# Shaping a nanobody against a Sel1 repeat protein

The target is a Sel1 repeat family protein from Methanomassiliicoccales, possibly a single domain of it: MPRIGDARSCIILGRMYWSGDGVPRDISFARALYYSAEISDDPSAVREMARMYEEGDCSTEDPVRARELMLRADELEIAALRKTERGKAAAE

The starting binder is a 122-residue nanobody: EVQLQASGGGFVQPGGSLRLSCAASGSISSLKVVGWFRQAPGKEREFVSAINTSGDGRSYYADSVKGRFTISRDNSKNTVYLQMNSLRAEDTATYYCAPIVFSGYPSSSDYWGQGTQVTVSS

Co-folded model of the target and the binder:
Amino acid sequence: MPRIGDARSCIILGRMYWSGDGVPRDISFARALYYSAEISDDPSAVREMARMYEEGDCSTEDPVRARELMLRADELEIAALRKTERGKAAAE
Amino acid sequence: EVQLQASGGGFVQPGGSLRLSCAASGSISSLKVVGWFRQAPGKEREFVSAINTSGDGRSYYADSVKGRFTISRDNSKNTVYLQMNSLRAEDTATYYCAPIVFSGYPSSSDYWGQGTQVTVSS
């Protein structure tokens, strides 16, 4: 049982609540889960939300928002790589 | 486990302002994202706003409150705030804060806690 979920798990749960798959349907909570993934620090979750906005899947199609989220996901990935490279350099 | 407690509700006239607090028993950065929800009598609970508490402080607002409400955080006090301006009668509700990225069960009363009542009436 996860205590503090990750942002990808929020998207999975959001789809379940959106459709009522295995849980009573709750659109408001599904949206809250999607927004949480969108504003998170997890580049893969942010990128998945970007794809959902681009395709209109479970949400309003919004290609401008999708592009903004893809750029942010790229920024998050670059920042994570810089931390890893600095950590390796410091360990030498 | 980190507990959240909403407070700061009250009675206010239309056009007025209130500031709600969501105080945590521990680090709010460990919760990743904290959100505000509200529920009026006879209505379903609805999302109000959320904020990233572990990263760059990005936030999101429901369309019904955008431009009037501001969510903020103070990680040194382990508290999230909701500044509510230009209040209207339809903002009357019990307001709850909860750790959205936490995989809790939203049907459980323990997940939501007791909330804080906001009443907007002339």

The site is largely helical. The binder's Phe37, Phe47 and Tyr60 (framework), Val33 (CDR1) and Ile100 (CDR3) cover a strip formed by target Phe29, Ala32, Leu33, Tyr35, Ser36 and Ile39. CDR2 meets a charged edge at target Asp41 and Arg72, while CDR3 reaches target Ile4 and Tyr17. Numbering is sequential along each chain, and swaps are always in the binder.

All structures are predicted, and each effect comes from comparing computed interfaces rather than from measurement. Each candidate is built on and judged against the parent, the best design so far.

## CDR2 and the charged edge

The first candidate changes aspartate 56 to tyrosine and phenylalanine 102 to glutamine. Asp56 forms a salt bridge with target Arg72 but lies near the like-charged target Asp41; Phe102 rests against target Arg3 and Ile4. In the complex, the pair is predicted to enhance affinity, and this candidate becomes the parent. Tyr56 lies against target Leu76, while Gln102 only grazes target Ile4. Relieved repulsion and new hydrophobic contact may outweigh the losses, though neither swap is tested alone.

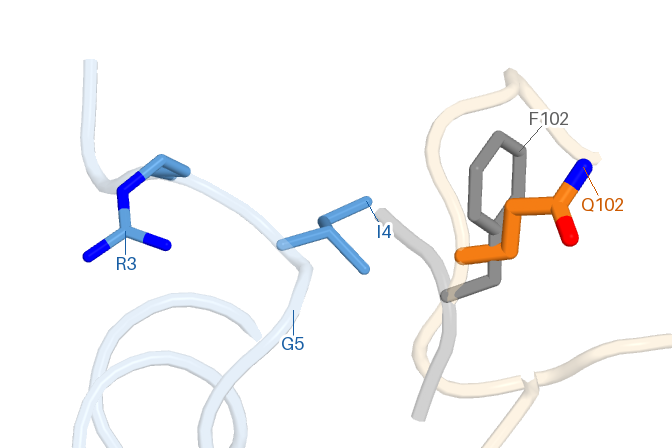
Phenylalanine 102 to glutamine, with the old side chain gray, the new one orange, and target Arg3, Ile4 and Gly5 blue. Here and below, any dashes link polar atoms that lie close in one sampled model; the discussion ignores those that don't recur across predictions.

Next come isoleucine 51 to leucine and arginine 58 to phenylalanine. Ile51 brushes target Ile39; Arg58 lies against target Ile39 and, despite the shared charge, Arg72. The predicted grip loosens greatly. The model finds no reliable pose, so contacts cannot explain why.

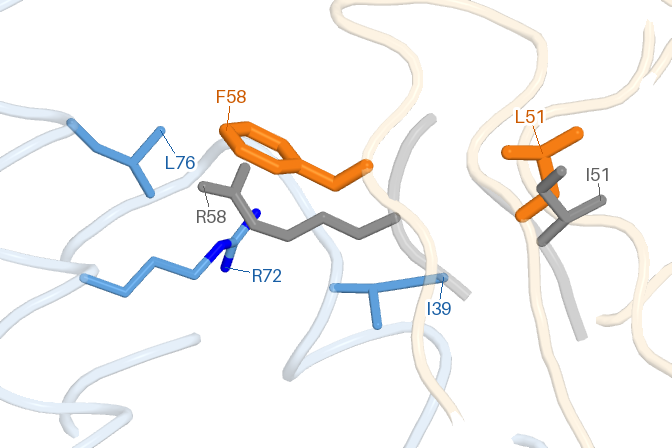
Isoleucine 51 to leucine and arginine 58 to phenylalanine, with target Ile39, Arg72 and Leu76.

Tyrosine 56 to arginine replaces the ring on target Leu76, while glycine 104 to aspartate alters a position without steady contact. Predicted affinity diminishes versus the parent. Arg56 gains a salt bridge to target Glu75, but an exposed ion pair may not repay the lost aromatic packing. Asp104 finds no partner.

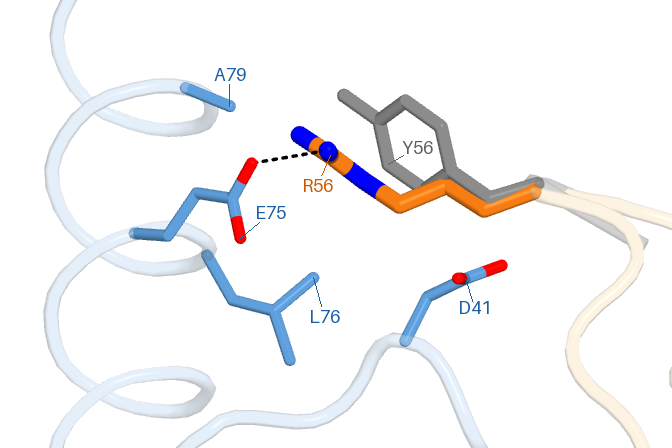
Tyrosine 56 to arginine, with target Asp41, Glu75, Leu76 and Ala79.

Serine 54 to lysine and glycine 55 to serine both lie by target Asp41, which Ser54 skims and the Gly55 backbone hydrogen-bonds. Relative to the parent, the modelled interaction is weaker. Lys54 makes no steady contact despite its complementary charge, and Ser55 loses the hydrogen bond, perhaps because the turn needs glycine's flexibility.

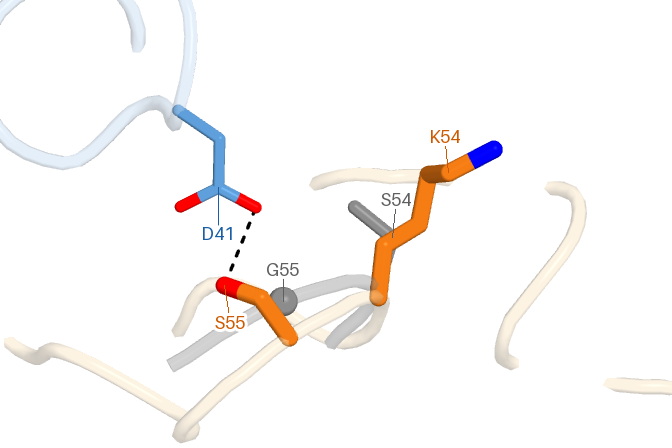
Serine 54 to lysine and glycine 55 to serine, with target Asp41.

## The loops around the helical strip

In CDR3, tyrosine 105 to valine accompanies proline 106 to methionine. Tyr105 grazes target Tyr17, and Pro106 sits against target Tyr17 and Phe29. Modelled in complex, this candidate seems a much weaker binder. Met106 keeps only target Phe29, Val105 has no steady contact, and binder Tyr111 loses its packing. Proline's rigid ring may help shape the loop.

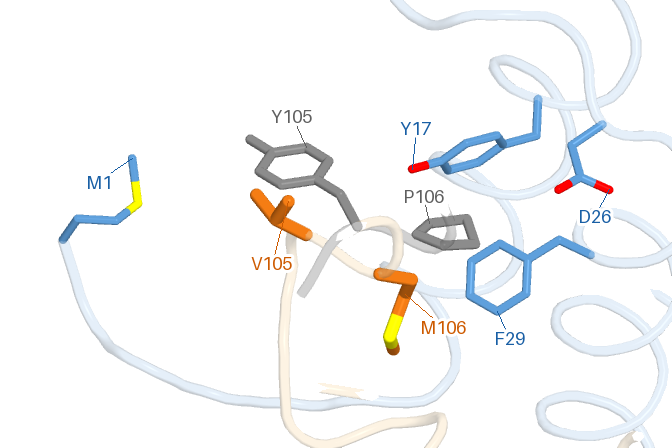
Tyrosine 105 to valine and proline 106 to methionine, with target Tyr17 and Phe29.

Another candidate combines valine 33 to leucine with asparagine 52 to valine. Val33 rests on target Ser36; Asn52 hydrogen-bonds to target Asp41 and the backbone of target Ile39. If the binder takes on both, its engagement is expected to be severely impaired. No dependable pose emerges. Valine's side chain cannot make those hydrogen bonds and leucine may crowd the helix, but both explanations are conjecture.

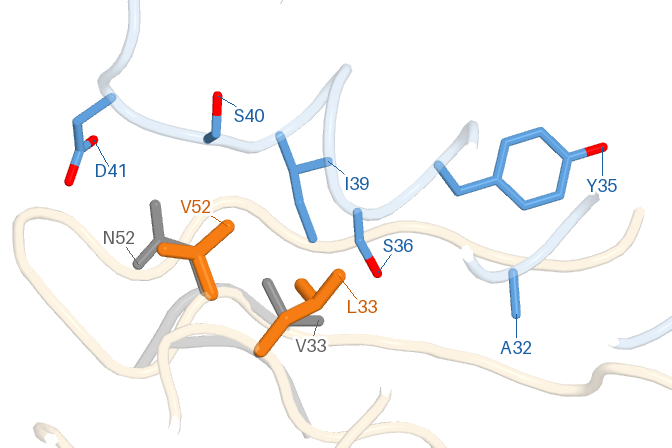
Valine 33 to leucine and asparagine 52 to valine, laid onto the parent's pose, with target Ser36, Ile39 and Asp41.

Isoleucine 100 to leucine comes with tyrosine 105 to methionine. Ile100 covers target Ala32 and Leu33, while Tyr105 brushes target Tyr17. The change is computed to reduce affinity. Leu100 keeps only target Ala32, and Met105 reaches target Met1. Isoleucine's branching may fit this helix better.

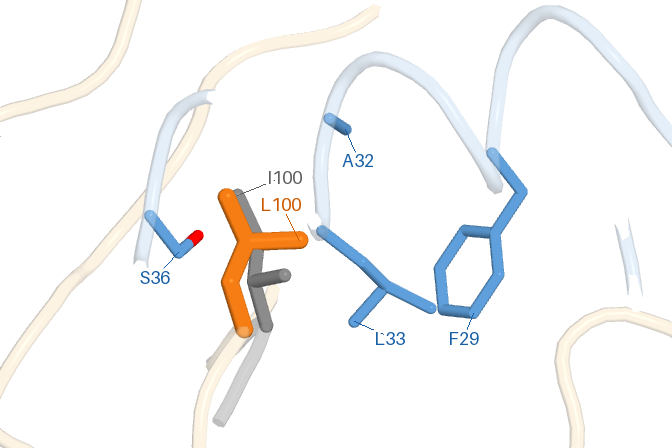
Isoleucine 100 to leucine, with target Phe29, Ala32, Leu33 and Ser36.

Tyrosine 56 to leucine and proline 106 to serine alter the residues on target Leu76 and on target Tyr17 and Phe29, respectively. The modelled grip loosens sharply. Leu56 scarcely reaches target Asp41 and Leu76, and Ser106 loses target Tyr17. Thinner packing at both ends of the site is a plausible cause.

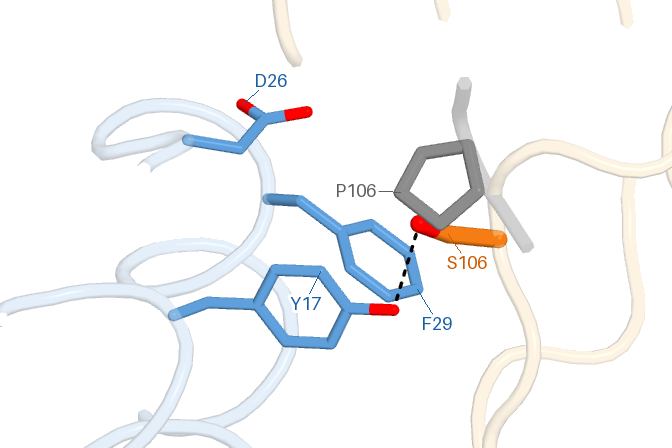
Proline 106 to serine, with target Tyr17, Asp26 and Phe29.

Arginine 58 to lysine is paired with serine 103 to leucine. Arg58 spans target Ile39 and Arg72; Ser103 skims target Ile4. Predicted affinity falls far below the parent's. Lys58 keeps both partners, and Leu103 lightly touches target Pro2, Ile4 and Leu13, so the contacts leave the loss unexplained.

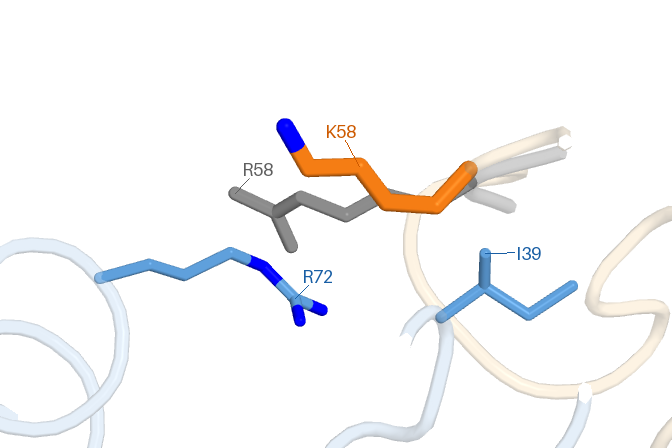
Arginine 58 to lysine, with target Ile39 and Arg72.

Alanine 50 to methionine enlarges a residue that just reaches target Ile39, while arginine 58 to tyrosine replaces the side chain on target Ile39 and Arg72. Relative to the parent, the computed interaction is weaker. Tyr58 retains both partners, and Met50 meets target Ala32, Tyr35, Ser36 and Ile39. However, binder Phe47 loses its backbone hydrogen bond to target Ser28, and binder Ile100 leaves target Ala32. The added bulk may displace its neighbours.

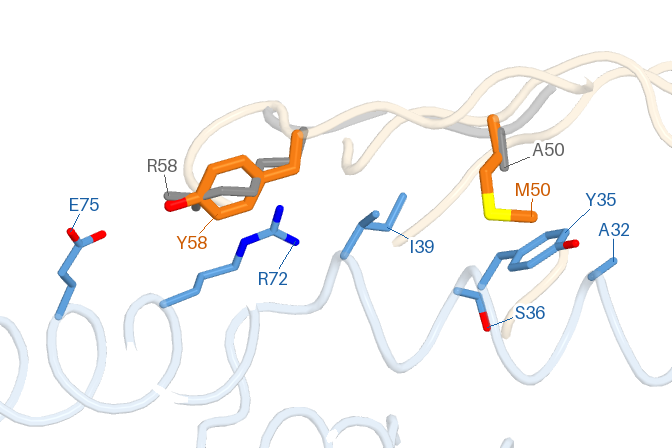
Alanine 50 to methionine and arginine 58 to tyrosine, with target Ala32, Tyr35, Ile39 and Arg72.

Serine 103 to phenylalanine and tyrosine 105 to isoleucine change residues that graze target Ile4 and Tyr17, respectively. In the model, this candidate appears a far weaker binder. Phe103 settles against target Ile4, and Ile105 still brushes target Tyr17; these contacts do not account for the decline.

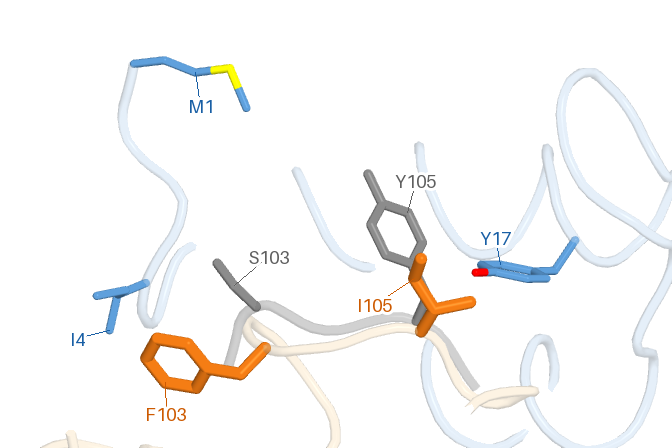
Serine 103 to phenylalanine and tyrosine 105 to isoleucine, with target Met1, Ile4 and Tyr17.

## The CDR2 turn and the CDR3 flank

Tyrosine 56 to aspartate and arginine 58 to lysine replace the side chains covering target Leu76, Ile39 and Arg72. With both swaps, predicted engagement is greatly impaired. The pose shifts, and neither new residue holds a steady contact. Returning a negative charge to the vicinity of target Asp41 may contribute.

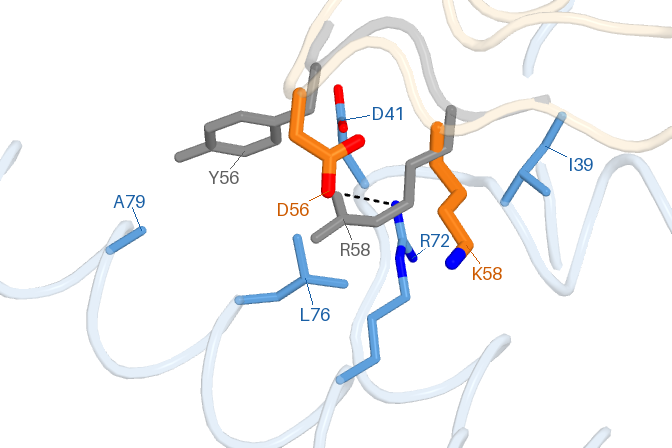
Tyrosine 56 to aspartate and arginine 58 to lysine, with target Ile39, Asp41, Arg72 and Leu76.

Threonine 53 to serine comes with serine 54 to glutamate. Thr53 has no steady contact, and Ser54 skims target Asp41. The pair is predicted to enhance affinity, and this candidate becomes the parent. Neither new residue gains a contact. Elsewhere, binder Phe37 now meets target Ser28, binder Arg45 exchanges a backbone hydrogen bond to that serine for a side-chain one, and binder Tyr60 reaches target Ile39, although binder Asn52 loses its bond to target Asp41. The benefit may be indirect, through a subtle reseating of the framework.

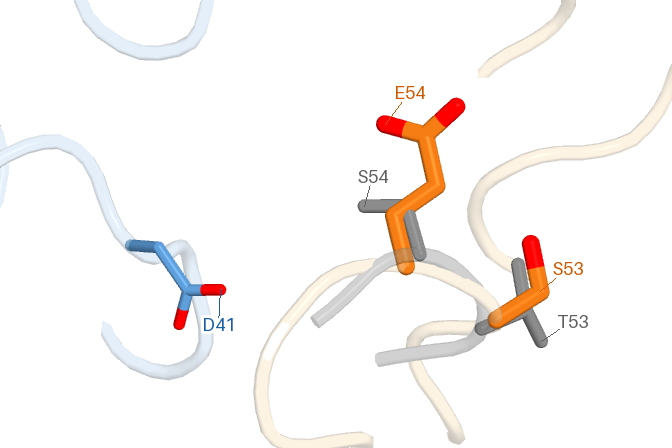
Threonine 53 to serine and serine 54 to glutamate, with target Asp41.

Isoleucine 28 to leucine and tyrosine 105 to lysine affect residues with no steady contact in this parent. The predicted grip loosens. Neither replacement engages the target, but contacts shift elsewhere: binder Pro106 replaces Ser109 against target Tyr17, and binder Phe37 leaves target Ser28 and Phe29. That framework loss may outweigh the gains.

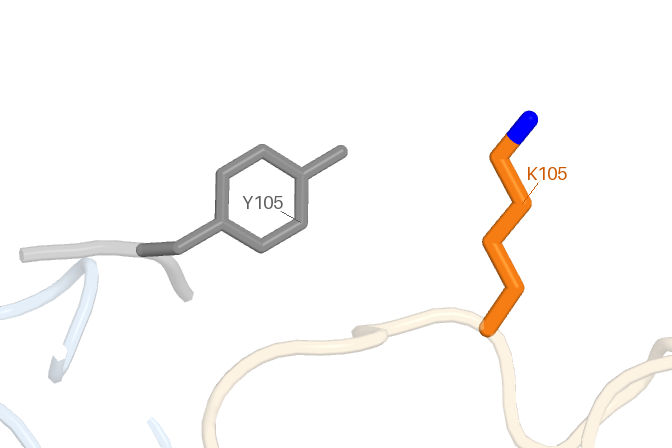
Tyrosine 105 to lysine, with the parent laid onto the new pose and no target residue close enough to draw.

Tyrosine 56 to histidine is joined by proline 99 to tyrosine. Tyr56 now rests on target Asp41 and Leu76, with a backbone hydrogen bond to the former; Pro99 grazes target Phe29. Computed affinity is greatly diminished versus the parent. Without a trustworthy pose, the cause remains open.

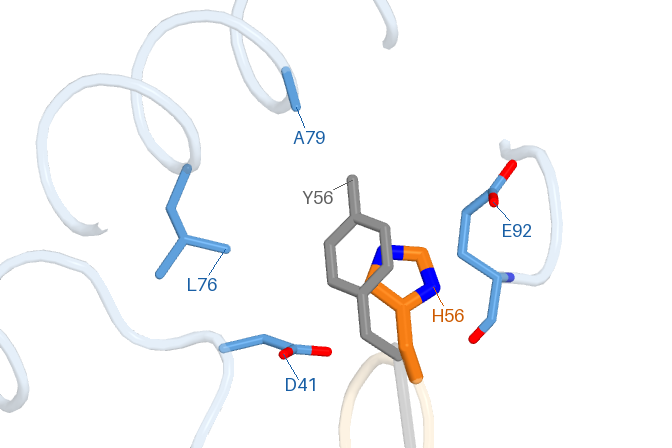
Tyrosine 56 to histidine, laid onto the parent's pose, with target Asp41, Leu76 and Ala79.

Glutamate 54 to asparagine accompanies proline 106 to leucine. Glu54 brushes target Asp41, while Pro106 has no steady contact in this parent. The swaps make the modelled interaction weaker. Asn54 still skims target Asp41 and Leu106 reaches target Leu13, but binder Tyr56 loses its hydrogen bond, and binder Ile100 and Ser109 leave target Phe29 and Tyr17, respectively. This again suggests that proline shapes the loop.

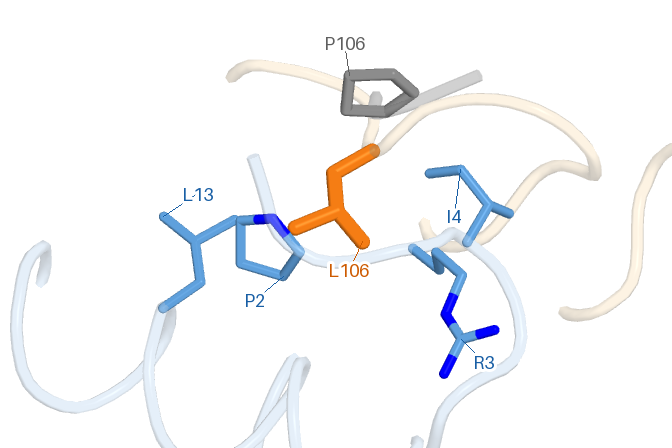
Proline 106 to leucine, with target Pro2, Arg3, Ile4 and Leu13.

## The interface as a whole

The best design carries aspartate 56 to tyrosine, phenylalanine 102 to glutamine, threonine 53 to serine and serine 54 to glutamate. It is predicted to bind far better than the starting nanobody, with moderate confidence in the modelled interface.

Its sequence is: EVQLQASGGGFVQPGGSLRLSCAASGSISSLKVVGWFRQAPGKEREFVSAINSEGYGRSYYADSVKGRFTISRDNSKNTVYLQMNSLRAEDTATYYCAPIVQSGYPSSSDYWGQGTQVTVSS

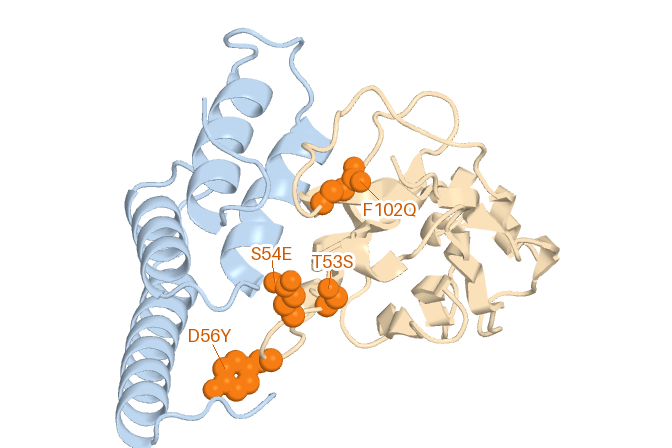
The final complex, with the target pale blue, the binder pale orange, and side chains that differ from the start as orange spheres.

The predictions favor a binder that covers the helical strip with aromatic Phe37, Phe47 and Tyr60 and branched Val33 and Ile100. Around this core, binder Arg45 pairs with target Asp26 and hydrogen-bonds to target Ser28, and the small binder Ser109 sits against target Tyr17 and Phe29. In CDR2, they favor Asn52 for bonding to the backbone of target Ile39, glycine at 55, tyrosine at 56 to reach target Leu76, and arginine at 58 across target Ile39 and Arg72. Ser53 and Glu54 are favored as a pair.

The predictions discourage charge at binder position 56, extra bulk at 33, 50, 99 or 103, and replacement of binder Tyr105 or Pro106. Because every swap comes with a partner, these single-position preferences are inferences. More broadly, the models favor preserving the fit along the helical strip over adding contacts at the target's N-terminus.